Designing a minibinder against a Verrucomicrobiota metallopeptidase

A phenylalanine in a loop, with helices nearby and acidic residues just after it, is the landmark of this site on a metallopeptidase family protein from a Verrucomicrobiota bacterium.

Target sequence: MKTDLHRLAAESVRHIRSRLPAELRSASEPVVTLYQDVPDPAVLQQGFEPDLLGLFEGASRMEADPISSDSPPRIILYLENLWNLAGGDPKIFAEEVRTTYLHELGHFLGFDEDDLMMRNLD

Starting binder, 63 residues: MRRTLRLRGRTVRSPSVLELSPGRFYVLGRVDDDLVLFSVTAPSREDLNGSEDARVILRVPRR

Co-folded model of the target and the binder:
Amino acid sequence: MKTDLHRLAAESVRHIRSRLPAELRSASEPVVTLYQDVPDPAVLQQGFEPDLLGLFEGASRMEADPISSDSPPRIILYLENLWNLAGGDPKIFAEEVRTTYLHELGHFLGFDEDDLMMRNLD
Amino acid sequence: MRRTLRLRGRTVRSPSVLELSPGRFYVLGRVDDDLVLFSVTAPSREDLNGSEDARVILRVPRR
């Protein structure tokens, strides 16, 4: 039986979105989710690694002007890379999809990364 | 040396913070190996550390 990574990933995304507080789910409704196998050449030319798991593109919620002509905000999940990380285990794949999606969604929602305040750890 | 917060007696590593409305925060970070989302009520961002007014919203395992 051949595993349908797109279907499994889409199910995982629906699952994590259903567990979000309603206000976060509503606030993130403009975000489009895209599924690709691996990063395309344009993404690699920006300096991203070939084994990238996910990417947020577009204006965050705090930056967005709804009248802007820019493309909608989007989260891209790289399914072959996620599958390889999961070692071919569908349960681990689903967990990695949910983790990756939630991390990228945080960028859109405007979660402020604490490590900027603590960069002097060395 | 650490990037952590204490929420309800739990150490949260690599936290990131969203103030969705005044005094209402979400914190996303690692508790042990899991990615955890907290809801926290506090007067300001500086009052988050050590807060006992925090609730776990969801928990996602990570490898």

That phenylalanine is the target's F111. The binder lays a β-sheet across it and the neighbouring helices, and binder V17 makes a backbone hydrogen bond to target D112. Each step mutates the current lead, the best design so far, and is compared with it. Every structure here, and every gain, loss or tie, is an estimate from computation rather than a measurement.

Step 1. With M to V at position 1 and Y to H at position 26, predicted affinity decreases sharply. Binder M1 has no stable contact, whereas Y26, on strand 4, lies against target P21, E23, L24 and F111 and hydrogen-bonds to E23. The variant cannot be placed reliably. The smaller, more polar histidine is the likelier cause, though it is not tested alone.

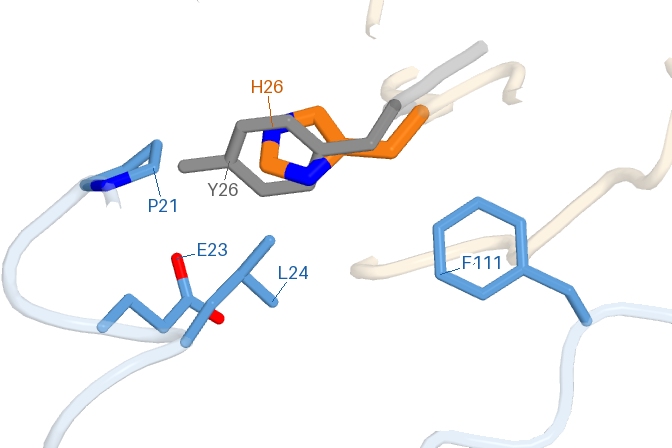
Y to H at position 26, with the old side chain gray, the new one orange and target P21, E23, L24 and F111 blue. In every panel, a dashed line is a polar contact in that particular model; the text counts only contacts that most of the models share.

Step 2. L to V at position 35 and V to I at position 60 give a better predicted binder, which becomes the current lead. On strand 5, the shorter V35 only grazes target T99 and L102, where leucine packed firmly. On strand 6, I60 keeps target R98 and exchanges T99 for I16 and E95. Valine's preference for strands may help, but the two effects cannot be separated.

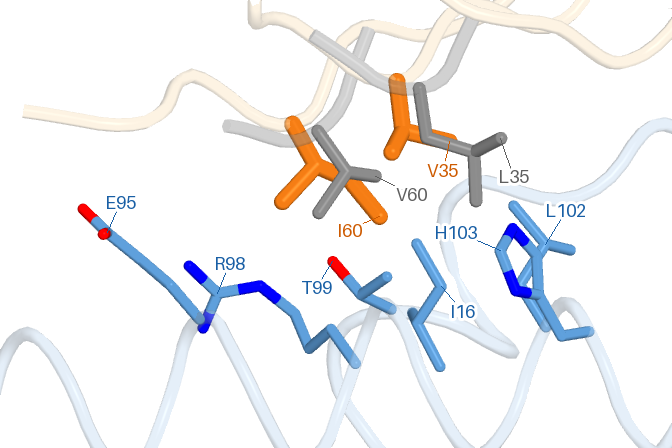
V to I at position 60 and L to V at 35, near target I16, E95, R98, T99 and L102.

Step 3. This variant combines Y to S at position 26, R to M at 30, V to I at 35 and I to S at 57. It is predicted to bind far more weakly. Of the tyrosine's partners, S26 keeps only target F111, and binder I60 loses target E95 and R98. Binder L37 picks up target P21 and L24, apparently a poor substitute for the missing ring.

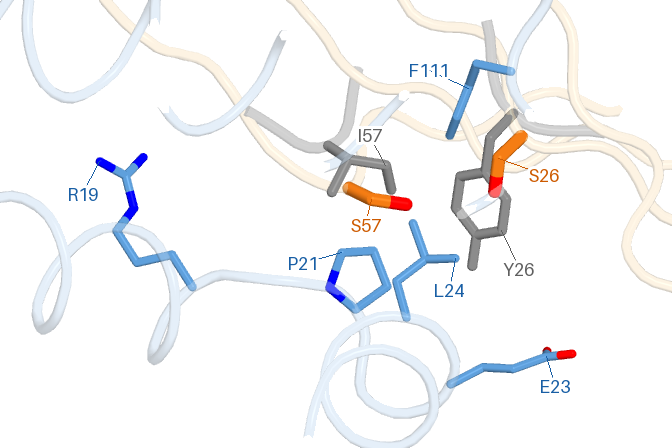
Y to S at position 26 and I to S at 57, beside target R19, P21, E23, L24 and F111.

Step 4. Mutating L to F at position 18, L to V at 20, Y to F at 26 and R to E at 30 brings a large decrease in predicted affinity. Binder L18, on strand 3, sits on target L109, G110 and F111; phenylalanine meets L24, A27 and R61 instead. Binder F26 loses F111 and, lacking a hydroxyl, the bond to E23, while V20 loses target L24. Any of these could contribute.

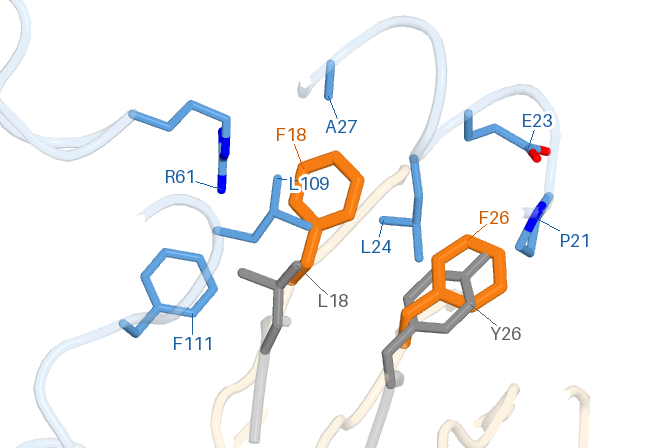
L to F at position 18 and Y to F at 26, among target E23, L24, A27, R61, L109 and F111.

Step 5. On its own, L to F at position 18 makes a much poorer predicted binder. No dependable binding arrangement emerges. The space over target L109, G110 and F111 seems to fit a branched leucine better than a broad, rigid ring.

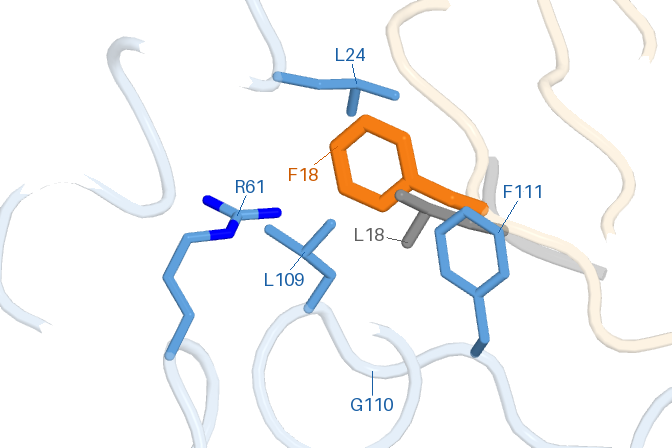
L to F at position 18, with target L24, R61, L109, G110 and F111.

Step 6. Predicted affinity increases with L to I at position 58, and this becomes the current lead. The strand 6 side chain keeps target I16 and R19 and adds target L20. Leucine also reaches that residue in the starting design, so the explanation may lie more in isoleucine's shape and liking for strands.

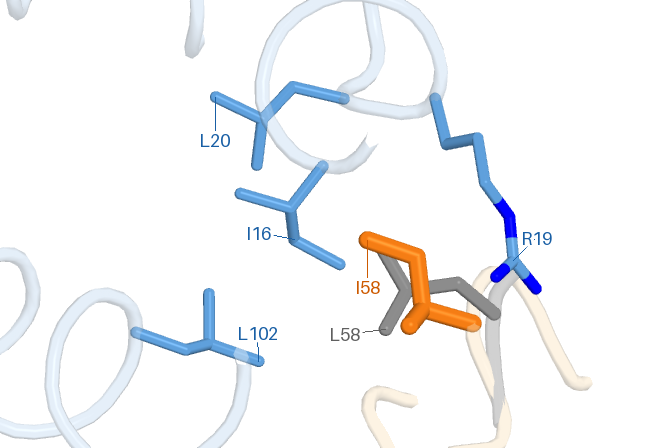
L to I at position 58, facing target I16, R19, L20 and L102.

Step 7. After I to G at position 60, predicted affinity decreases steeply. The packing against target E95 and R98 disappears, leaving a faint touch on T99. New contacts elsewhere, including binder I58 on target L102, do not compensate. Glycine probably both leaves a gap and loosens the strand.

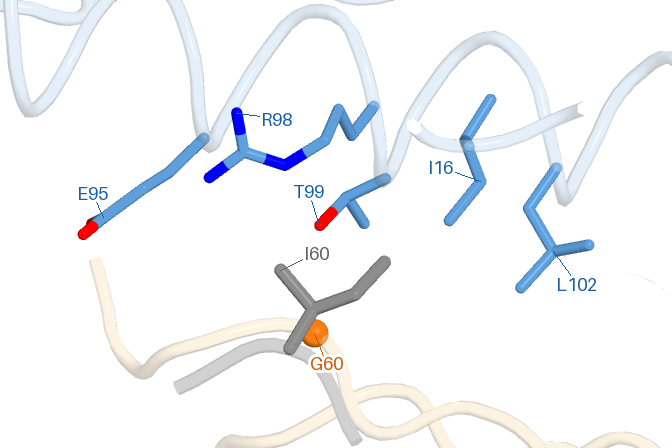
I to G at position 60, opposite target E95, R98 and T99.

Step 8. L to K at position 20, I to T at 57, I to L at 58 and R to K at 62 together make a poorer predicted binder. Binder K62 gains a salt bridge to target E96, but K20 only brushes target E23, T57 loosens on P21, and binder L18 loses target L109. Undoing step 6 may also cost something, although L58 keeps the same partners.

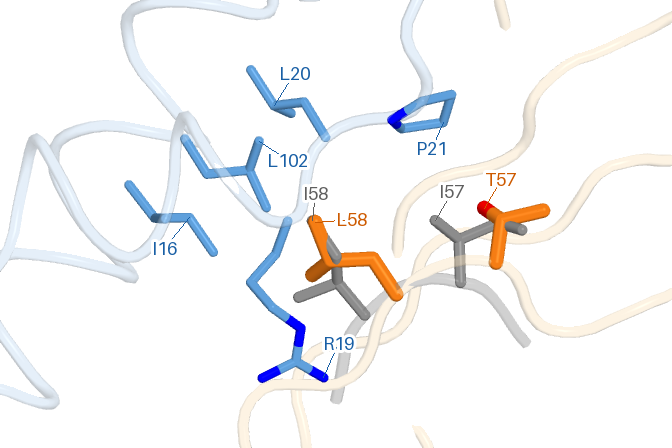
I to L at position 58 and I to T at 57, near target I16, R19, L20 and P21.

Step 9. E to Q at position 46 leaves predicted affinity essentially unchanged, and the current lead stays. Neither side chain in this binder loop holds onto the target, so the charge appears dispensable.

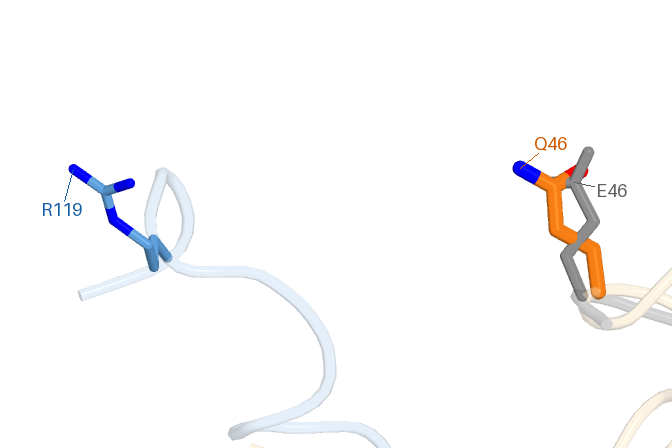
E to Q at position 46, shown with target R119.

Step 10. With R to A at position 8, L to F at 20, D to N at 53 and I to V at 60, the design is predicted to bind more tightly and becomes the current lead. Binder L20 packed only on target E23; the ring now also covers L24, A27 and the arginine R61, whose long side chain can lie along an aromatic face. Binder V60 keeps target E95 and R98, I58 gains L102, and loop positions 8 and 53 stay clear of the target. F20 is the plausible source of the gain, but is not isolated.

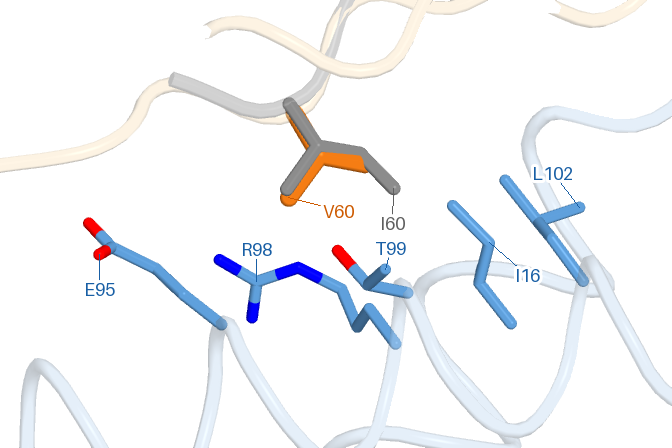
I to V at position 60, with target I16, E95, R98, T99 and L102.

Step 11. A much poorer predicted binder results from L to N at position 48. This loop leucine has no lasting target contact, yet the binder shifts: N48 grazes target N120, binder P15 and V17 meet target L116, and I58 loses target L102. The leucine may support the binder's own structure, which the interface contacts cannot confirm.

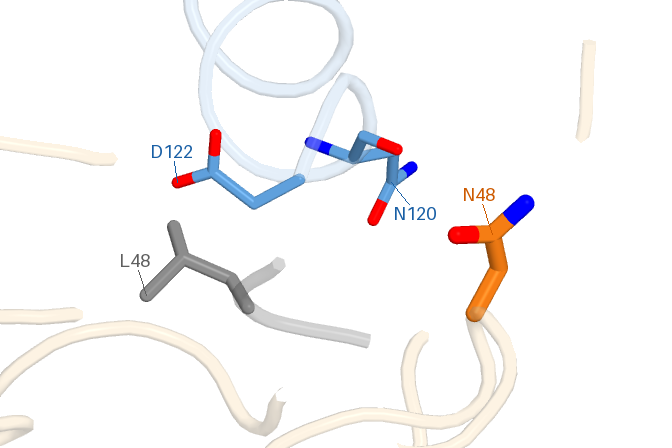
L to N at position 48 near target N120 and D122, with the old binder laid onto the new pose.

Step 12. I to T at position 57, now alone, has no appreciable effect on predicted affinity and is not kept. Threonine, also β-branched, still rests on target P21, and binder L37 joins it there.

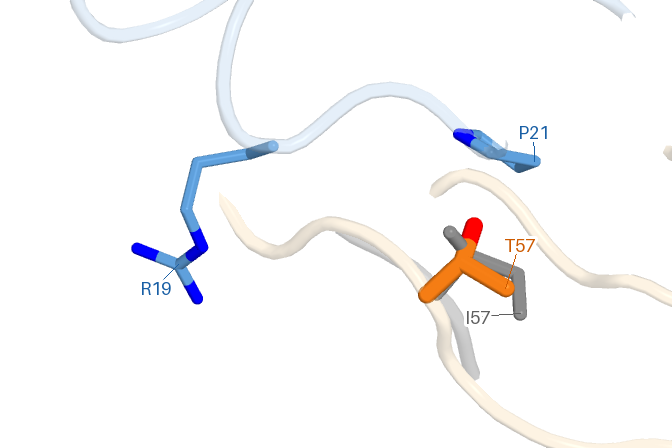
I to T at position 57, beside target R19 and P21.

Step 13. The mutations are Y to W at position 26, S to W at 44, I to Q at 57 and I to K at 58. Predicted affinity decreases greatly, and the model finds no convincing complex. Tryptophan may crowd the tyrosine's niche, and lysine brings charge to the largely nonpolar patch of target I16, L20 and L102. Neither can be singled out.

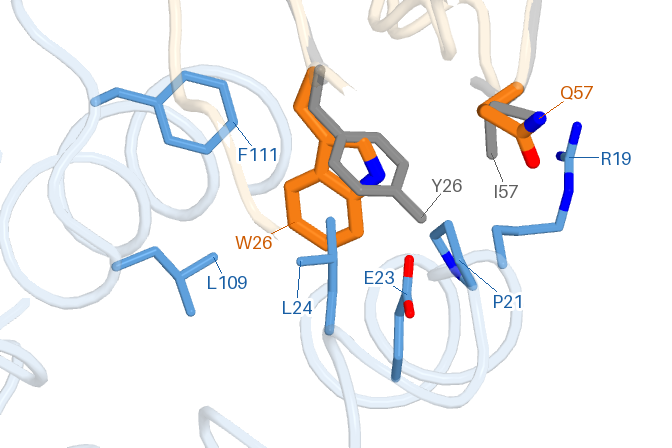
Y to W at position 26 and I to Q at 57 near target P21, E23, L24 and F111, with the variant laid onto the earlier pose.

Step 14. Carrying L to F at position 18, Y to F at 26, L to I at 48 and G to D at 50, the variant is predicted to bind much more weakly. Binder F18 keeps target L109 and F111 but loses G110, F26 loses target E23, and F20 leaves A27. The two loop positions make no stable contact. Step 5 suggests that F18 could be enough to explain this.

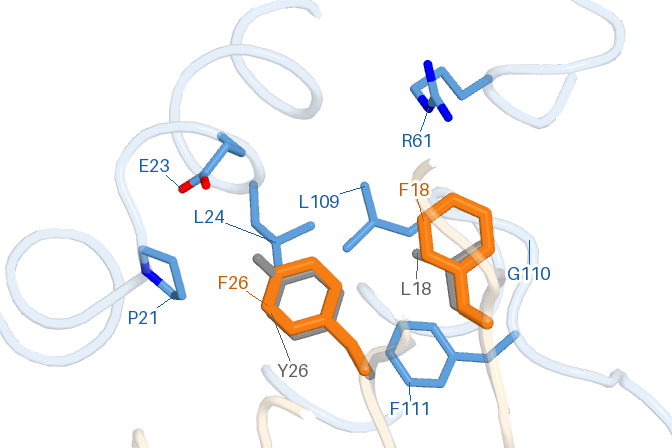
L to F at position 18 and Y to F at 26, around target E23, L24, L109, G110 and F111.

Step 15. Changing L to R at position 18 decreases predicted affinity severely. Arginine keeps target G110 and F111, reaches M62 and hydrogen-bonds to the backbone of L109, while binder F20 loses target R61. That bond probably cannot repay placing a charge on nonpolar surface near a target arginine.

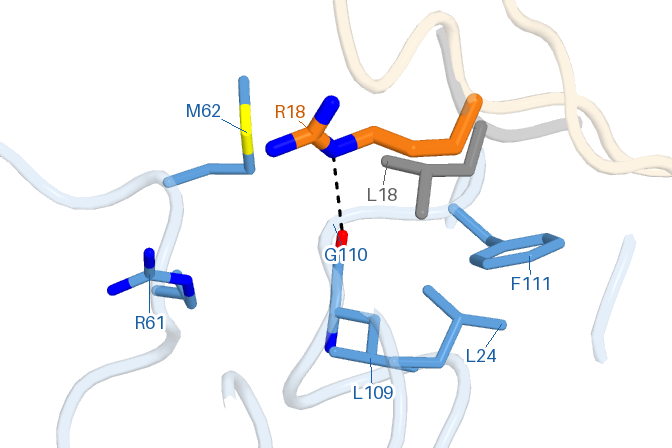
L to R at position 18, with target R61, M62, L109, G110 and F111.

Step 16. D to S at position 47 is predicted to bind about as well as the current lead, which stands. Like its neighbour at 46, this loop residue has no settled target contact in either form.

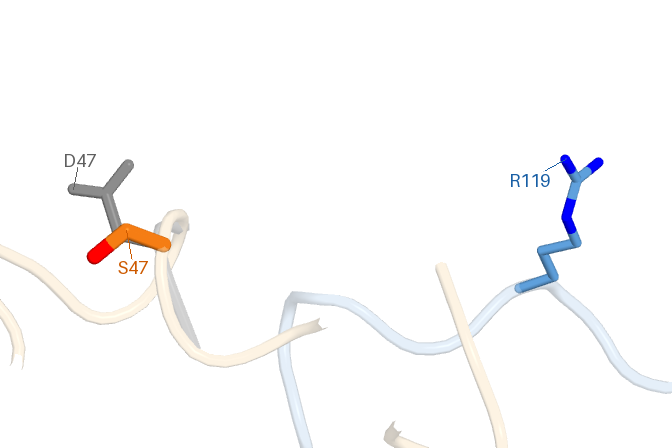
D to S at position 47, shown with target R119.

Step 17. Predicted affinity holds level with I to V at position 57, so isoleucine stays. Valine still packs on target P21, which seems to need only a modest side chain here.

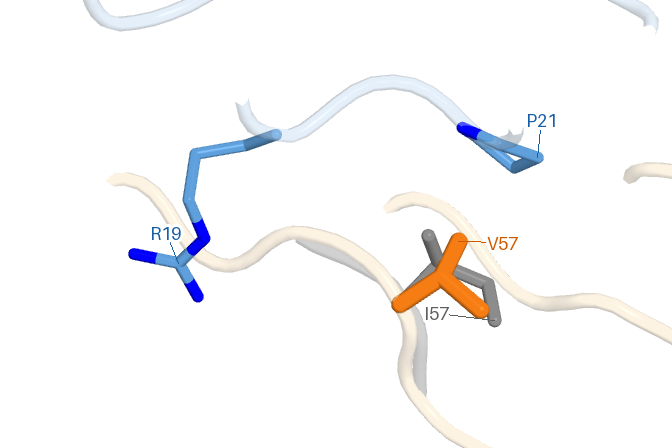
I to V at position 57, next to target R19 and P21.

Step 18. L to M at position 28 with P to N at 61 makes no real difference to predicted affinity, and neither is retained. On strand 4, flexible, nonpolar methionine covers target L102 and F111 as leucine does. Binder position 61 skims target E95 either way.

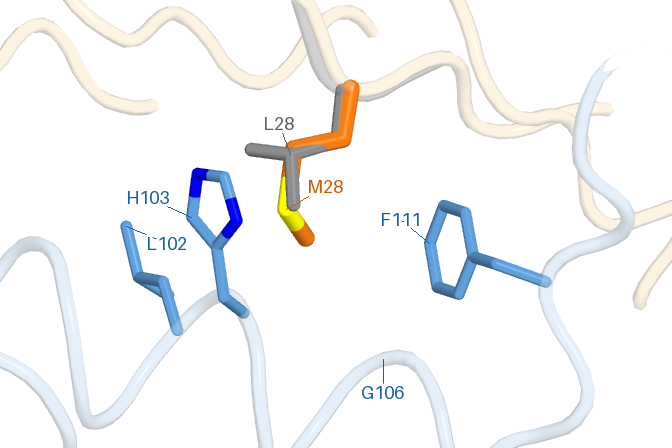
L to M at position 28, facing target L102, H103, G106 and F111.

Step 19. R to Q at position 3, F to I at 20, R to E at 24 and R to V at 62 produce a far poorer predicted binder. Binder I20 keeps only target E23, and binder E24 replaces a salt bridge to that glutamate with a like charge. Binder I58 also loses target L102, and V60 loses E95 and R98. The lost ring and reversed charge are both reasonable suspects.

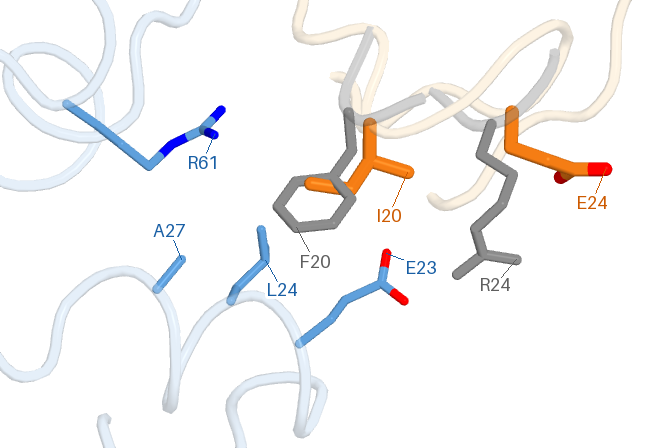
F to I at position 20 and R to E at 24, near target E23, L24, A27 and R61.

The best design overall is that of step 10, predicted to bind far more tightly than the start, with a confidently modelled interface. It carries A8, F20, V35, N53 and I58, with position 60 back at valine.

Final binder: MRRTLRLAGRTVRSPSVLEFSPGRFYVLGRVDDDVVLFSVTAPSREDLNGSENARVIIRVPRR

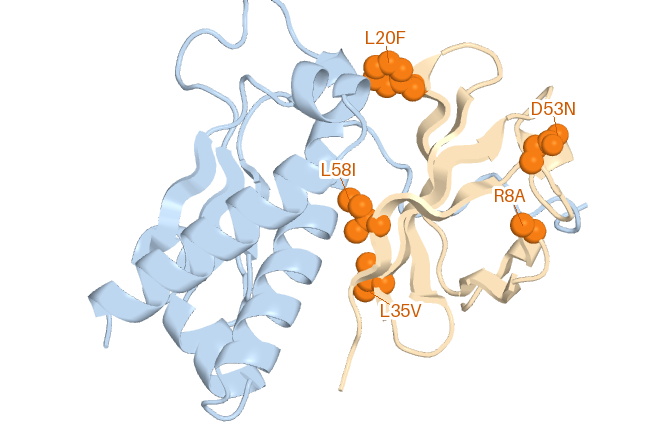
The final complex, with the target pale blue, the binder pale orange and side chains that differ from the start as orange spheres.

For this target, the predictions favor a largely nonpolar sheet face over F111 and the nearby helices, edged by the backbone bond from binder V17 to target D112. In the binder, they favor leucine at 18 over phenylalanine or arginine, isoleucine at 58 against target I16, R19 and L20, and a branched side chain at 60 rather than glycine. With less certainty, since these change only alongside other mutations, they favor phenylalanine at 20, valine at 35, and both Y26 and R24 engaging target E23. Position 28 accepts leucine or methionine, and 57 accepts isoleucine, valine or threonine. The loop charges at 46 and 47 can each go, but asparagine at 48 is best avoided, even though the leucine there makes no stable target contact.